# Single replacements in a minibinder against 3 beta-hydroxysteroid dehydrogenase type 7

The target is 3 beta-hydroxysteroid dehydrogenase type 7.

Target sequence: MSENLVYLVTGGCGYIGEYIVKLLTTQKYVKEVRVFDINESEEINQCNTASVPVKLIKGDITNYDQLLKAMEGVHVVIHTAALLDILDTMPFKKMKDINVGGTENVINACIANDVPYIVYTSSIAAVGPNTNSEPMIRATEETVYTGEIELSYGKTKALAERLIRQANGKKTRHGKQLVTCAIRPSTIYGEKTKNVLDSYLSAKAKHVINYIEPANIDSQYTYVGNVAWMHVQAAWHLRLKPELLGAEVYYAYDNTPMRQRYKLLYELFTEINPCIQMGSHIPYWKMWLIINIYNIIQFIVRPFWNLKPFMTLPILNIIVTSFSYETDKAFRHFGYQPLFDWAESKKRTCEWLKSMVHDVPKEHGKHKET

Starting binder sequence: GRREELLAMLADPDIVEPTFGFVFLQLLLMKYADDKGDDELQEIVDPIVDFLLDLAMFVQDVAPQYSPYQ

All structures and binding changes here are computational predictions, and none has been checked by experiment.

## V to Y at position 59

With V to Y at position 59, the binder ends up with worse predicted binding than the starting design, which is our baseline. V59, on the binder's third helix, rests against the target's Y294 and F310. The mutant cannot be placed on the target with confidence, so the tyrosine's contacts are unknown. A reasonable guess is that its ring is too large for a space that suits valine. V59 stays.

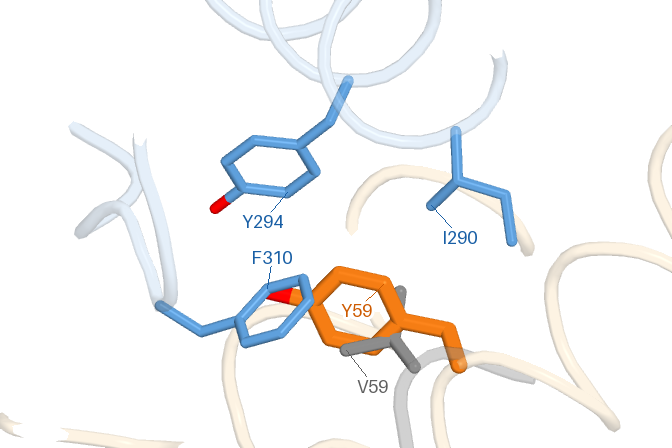
V to Y at position 59 beside target I290, Y294 and F310, with the old side chain gray, the new one orange and target residues blue. Only one of the repeated predictions is pictured each time, with dashes for its possible hydrogen bonds; some don't hold up in repeat predictions, and the text doesn't count them.

## F to W at position 22

Bottom line on F to W at position 22: poorer predicted binding. F22 extends from the binder's second helix to meet Y294 and I297 on a target helix. Tryptophan is also aromatic, but its double ring may be too wide here. That remains an inference, because the mutant has no reliable bound model to inspect. The baseline keeps F22.

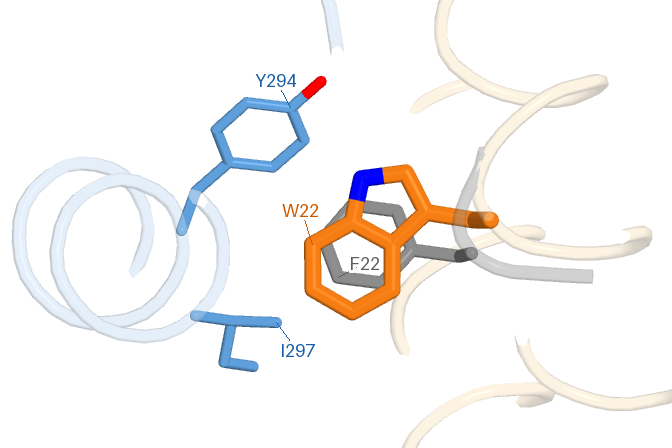
F to W at position 22, shown with target Y294 and I297.

## Y to M at position 66

Judged against the baseline, the mutant with Y to M at position 66 has a looser predicted hold on the target. Y66, at the end of the binder's third helix, nestles among target I212, E213, R261, M311 and I319. It also hydrogen bonds to E213 and the backbone of I212. How the mutant would sit is uncertain, but methionine has neither the ring nor the hydroxyl, and probably cannot supply that mix of packing and polar contact. Y66 is retained.

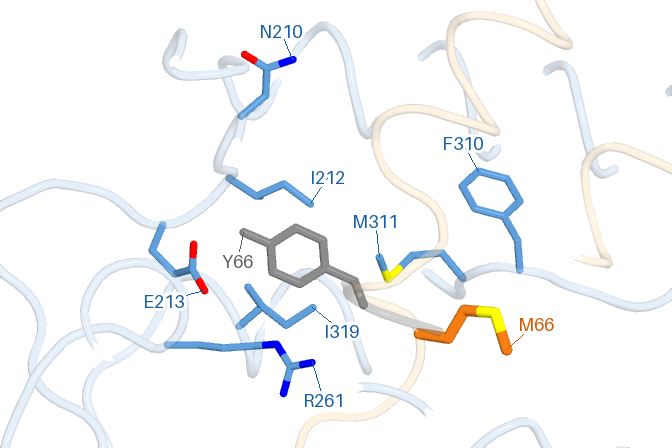
Y to M at position 66 among target N210, I212, E213, R261, F310, M311 and I319.

## L to I at position 25

As for L to I at position 25, the binder is expected to bind about as well as before. On the binder's second helix, leucine touches target V301, while isoleucine touches both V301 and I297. This greasy patch seems to accept either isomer, and the added contact brings no clear benefit. The baseline is unchanged.

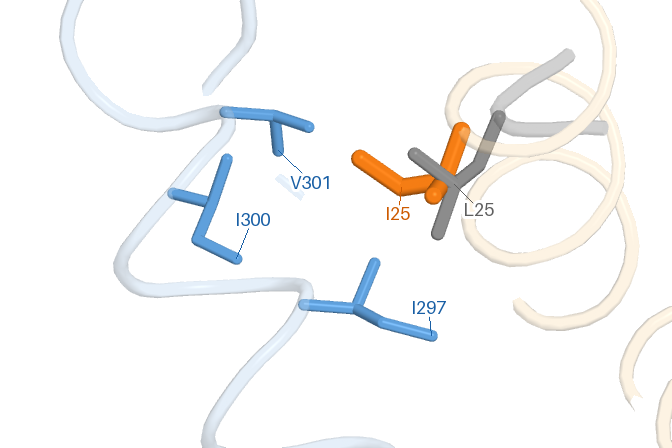
L to I at position 25 near target I297, I300 and V301, with the old binder overlaid on the new pose.

## A to Y at position 11

Bottom line on A to Y at position 11: predicted binding is essentially unaffected. The position lies on the binder's first helix, where neither residue makes lasting contact with the target. Elsewhere, binder E17 loses its salt bridge to target K308, and binder F51 parts from target I293, which suggests that neither contact is critical. The replacement is not kept.

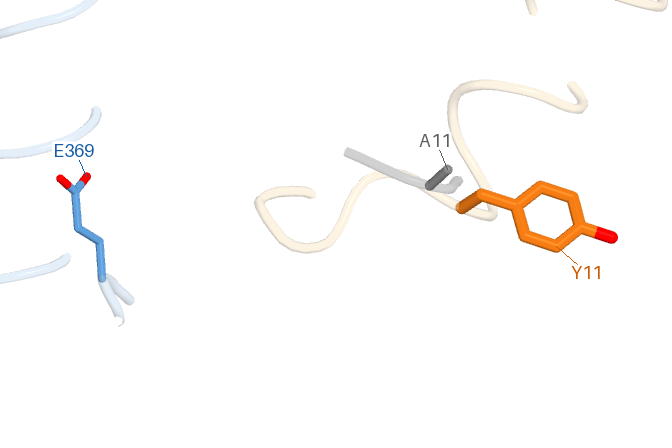
A to Y at position 11, with target E369 drawn.

## G to M at position 21

Next to the baseline, the modelled hold with G to M at position 21 is neither firmer nor looser. G21, on the binder's second helix, only grazes the target loop residues W305 and L307, whereas methionine settles against both. Methionine also generally suits a helix better than glycine does, yet neither feature translates into a gain. G21 stays.

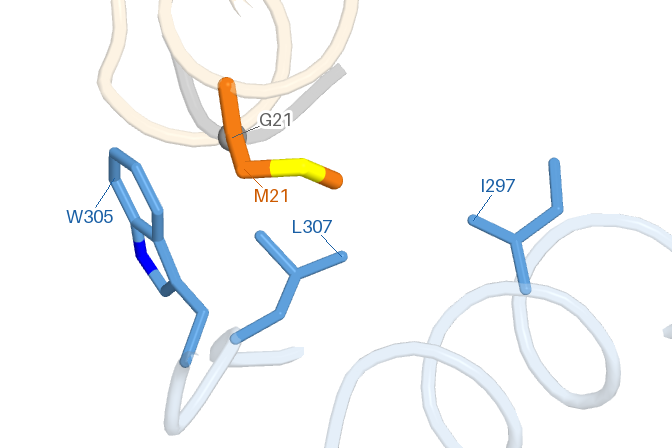
G to M at position 21 alongside target I297, W305 and L307.

## F to D at position 58

With F to D at position 58, the binder ends up with far better predicted binding. On the binder's third helix, F58 lies against target I282, K286, M287 and I290. Aspartate keeps the contacts with I282 and K286 and adds a salt bridge to that lysine.

Other parts of the interface shift too. Binder F22 gains target I290 and I293, binder E17 trades its packing and salt bridge with target K308 for contact with L307, and binder F51 leaves target I293. A plausible reading is that a negative charge suits the surroundings of K286 better than a bulky ring does, though the wider rearrangement may contribute. This mutant becomes the baseline.

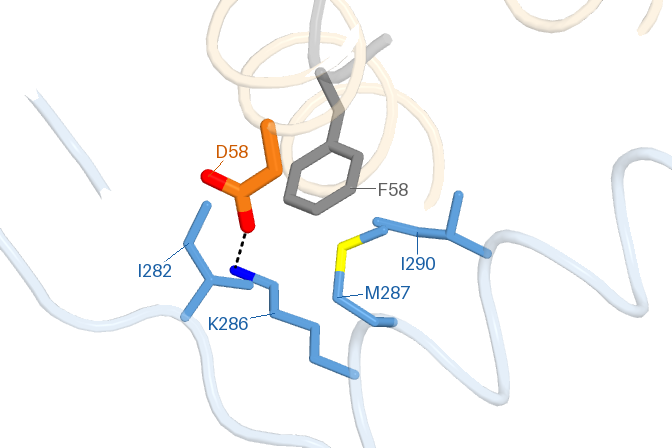
F to D at position 58 with target I282, K286, M287 and I290.

## Q to R at position 60

Bottom line on Q to R at position 60: poorer computed binding. Q60, on the binder's third helix, just brushes target S202 and K206. Arginine reaches K206, which puts two positive charges close together, and their repulsion is the likely problem. Binder A63 also loses target F310. New packing of binder D61 against target K206, and of binder V62 against target I212, does not appear to compensate. Q60 stays.

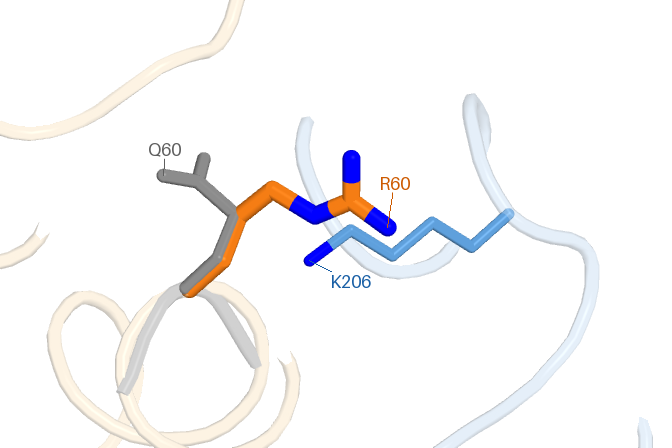
Q to R at position 60 next to target K206.

## Y to D at position 69

Judged against the baseline, Y to D at position 69 gives a firmer predicted hold. Y69 sits in the binder's C-terminal loop with no consistent partner on the target. Aspartate tucks against target K194 and N195 and hydrogen bonds to their backbone, a job well suited to a short carboxylate side chain.

Nearby, binder Q70 gains a hydrogen bond to target D85, while binder Q65 and Y66 pick up target L265 and Y211, respectively. The aspartate seems to pin down the tail and help its neighbours settle. D69 joins D58 in the baseline.

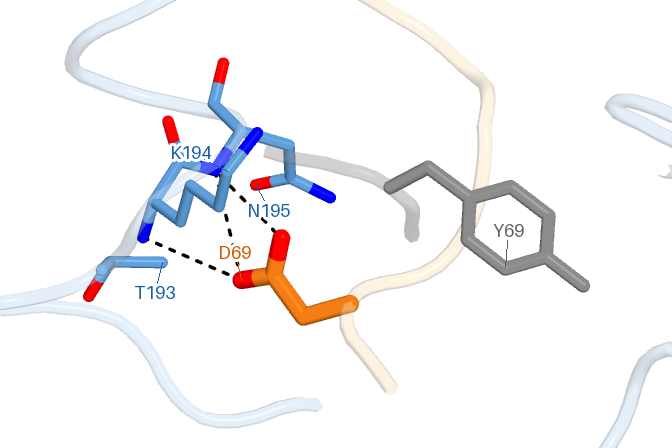
Y to D at position 69 near target T193, K194 and N195, with the old binder superimposed on the new pose.

## L to I at position 55

As for L to I at position 55, the binder is predicted to bind far worse. L55, on the binder's third helix, contacts target K286 and I290. Isoleucine keeps K286 but meets W285 in place of I290.

The effects spread to the binder's second helix, where F22 loses target Y294 and I297, and F24 loses target V301. Binder V16, E17 and F51 make new contacts with target F310, K308 and W285, respectively. Isoleucine branches closer to the backbone than leucine, which may shift how the binder sits on this hydrophobic surface. The baseline keeps L55.

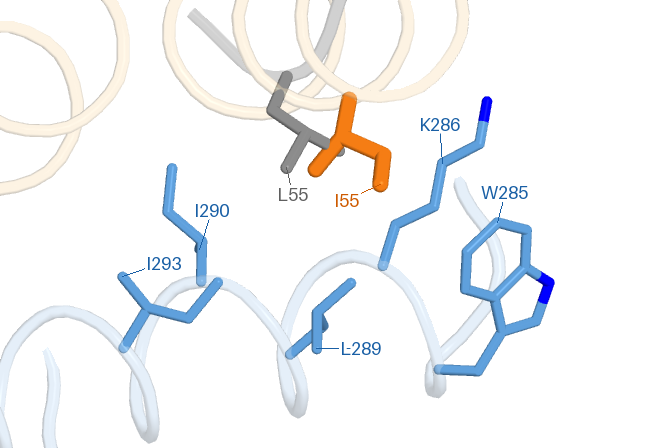
L to I at position 55 with target W285, K286, L289, I290 and I293.

## D to S at position 54

Bottom line on D to S at position 54: weaker predicted binding. Binder D54 lies one helical turn from D58, and both form salt bridges with target K286. Serine still hydrogen bonds to the lysine, but the loss of charge probably weakens the attraction. Farther along, binder Q65 loses target L265, and binder Q70 loses its hydrogen bonds to target D85 and the I86 backbone. D54 is retained.

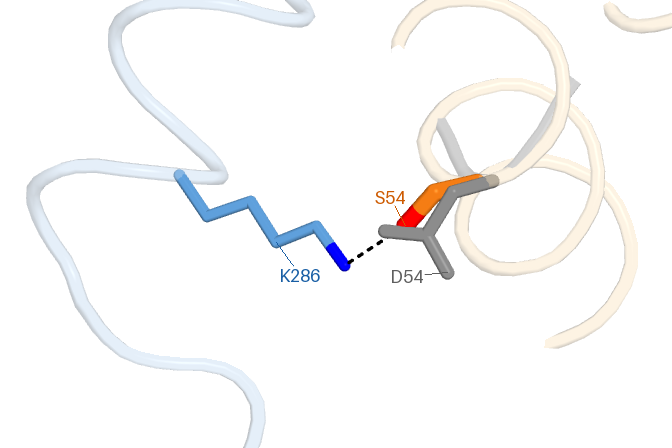
D to S at position 54 beside target K286.

## Y to V at position 66

Compared with the baseline, the mutant with Y to V at position 66 has a looser modelled hold. Valine reaches only target M311, giving up tyrosine's hydrogen bonds and its packing against target Y211, I212, E213, R261 and I319. Next door, binder S67 gains packing against target N195 but loses hydrogen bonds to N195 and F310, and binder Q65 stops packing against target S199. Since methionine also fares worse, this site appears to favor a long aromatic side chain with a polar tip. Y66 stays.

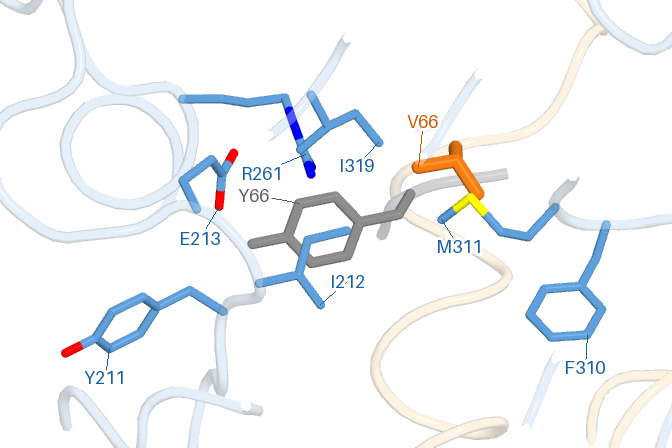
Y to V at position 66 among target Y211, I212, E213, R261, F310, M311 and I319.

## F to K at position 20

With F to K at position 20, the binder ends up with better predicted binding. Both residues lean from the binder's second helix onto target W305, so the contacts do not explain the gain. Possibly lysine's long carbon chain covers the tryptophan adequately while its charged end is more comfortable in water than a phenyl ring. K20 is carried into the baseline.

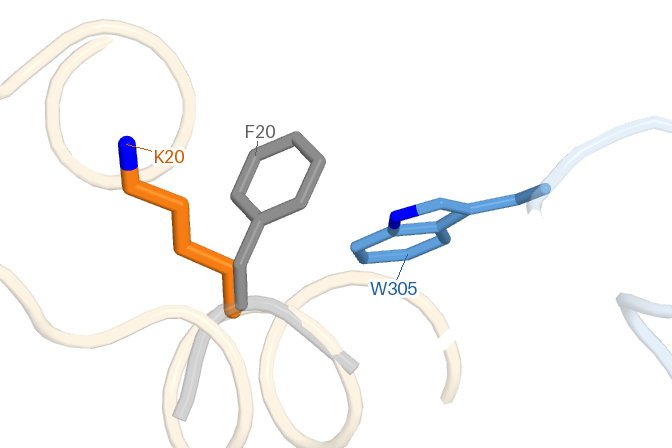
F to K at position 20 next to target W305.

## D to E at position 58

Bottom line on D to E at position 58: little change in predicted binding. Glutamate still touches target I282 and K286, although the salt bridge is no longer seen, and binder Y66 loses contact with target R261. This suggests that the earlier gain at position 58 owes more to having an acidic residue in place of phenylalanine than to one exact salt bridge. The baseline keeps D58.

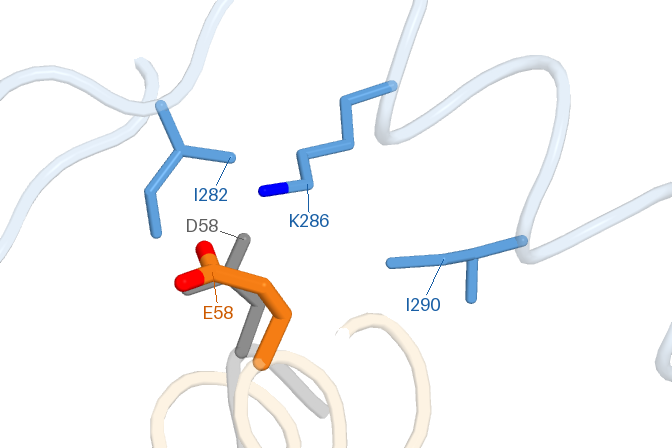
D to E at position 58 with target I282, K286 and I290.

## F to L at position 22

Judged against the baseline, F to L at position 22 loosens the predicted hold. Binder F22 now spans target I290, I293, Y294 and I297, and leucine retains only I297. With the larger tryptophan also worse in the starting design, phenylalanine's size and flat shape seem to matter beyond simple hydrophobicity. F22 stays.

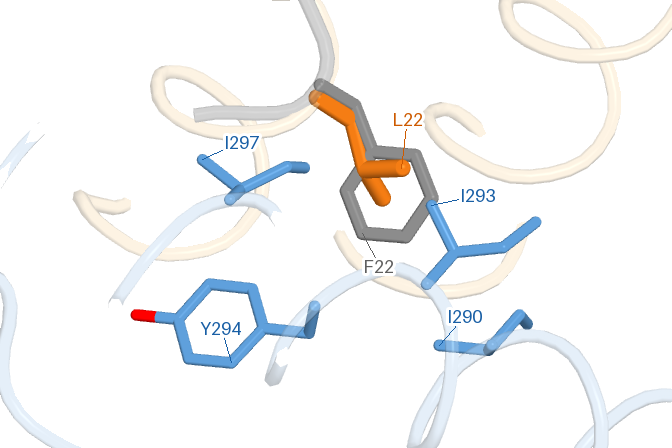
F to L at position 22 facing target I290, I293, Y294 and I297.

## The best design and what the target favors

The best design combines F to D at position 58, Y to D at position 69 and F to K at position 20. It is predicted to bind far better than the starting design, and its interface is modelled with confidence.

Final binder sequence: GRREELLAMLADPDIVEPTKGFVFLQLLLMKYADDKGDDELQEIVDPIVDFLLDLAMDVQDVAPQYSPDQ

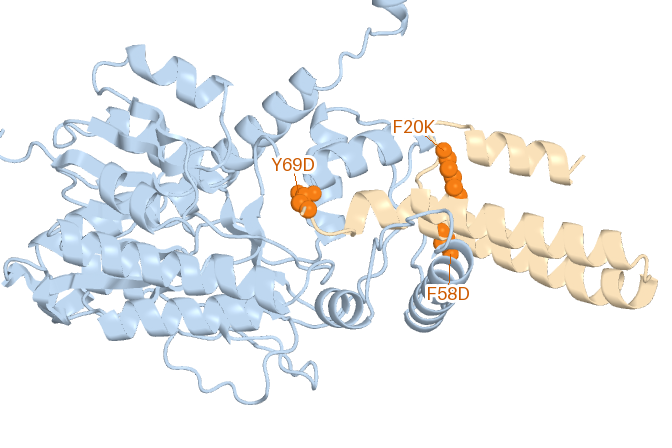
The whole final complex, with the target pale blue, the binder pale orange and the side chains that differ from the start as orange spheres.

The predictions favor closely fitted hydrophobic side chains along the target surface from I290 to I297 and at nearby F310: phenylalanine at binder position 22, leucine at 55 and valine at 59. They also favor tyrosine at binder position 66, where it both packs and hydrogen bonds around target I212 and E213.

Around those anchors, the preference is for acidic residues at binder positions 54 and 58, facing target K286, with aspartate or glutamate serving at 58. Aspartate at 69 suits the backbone of target K194 and N195, and lysine is preferred to phenylalanine at 20, beside target W305. Binder positions 11, 21 and 25 tolerate the replacements tried.

On the binder, the predictions argue against a positive charge at 60 near target K206, loss of the charge at 54, a bulky ring at 59, and methionine or valine at 66. They also warn against seemingly mild swaps in the hydrophobic patch, namely tryptophan or leucine at 22 and especially isoleucine at 55.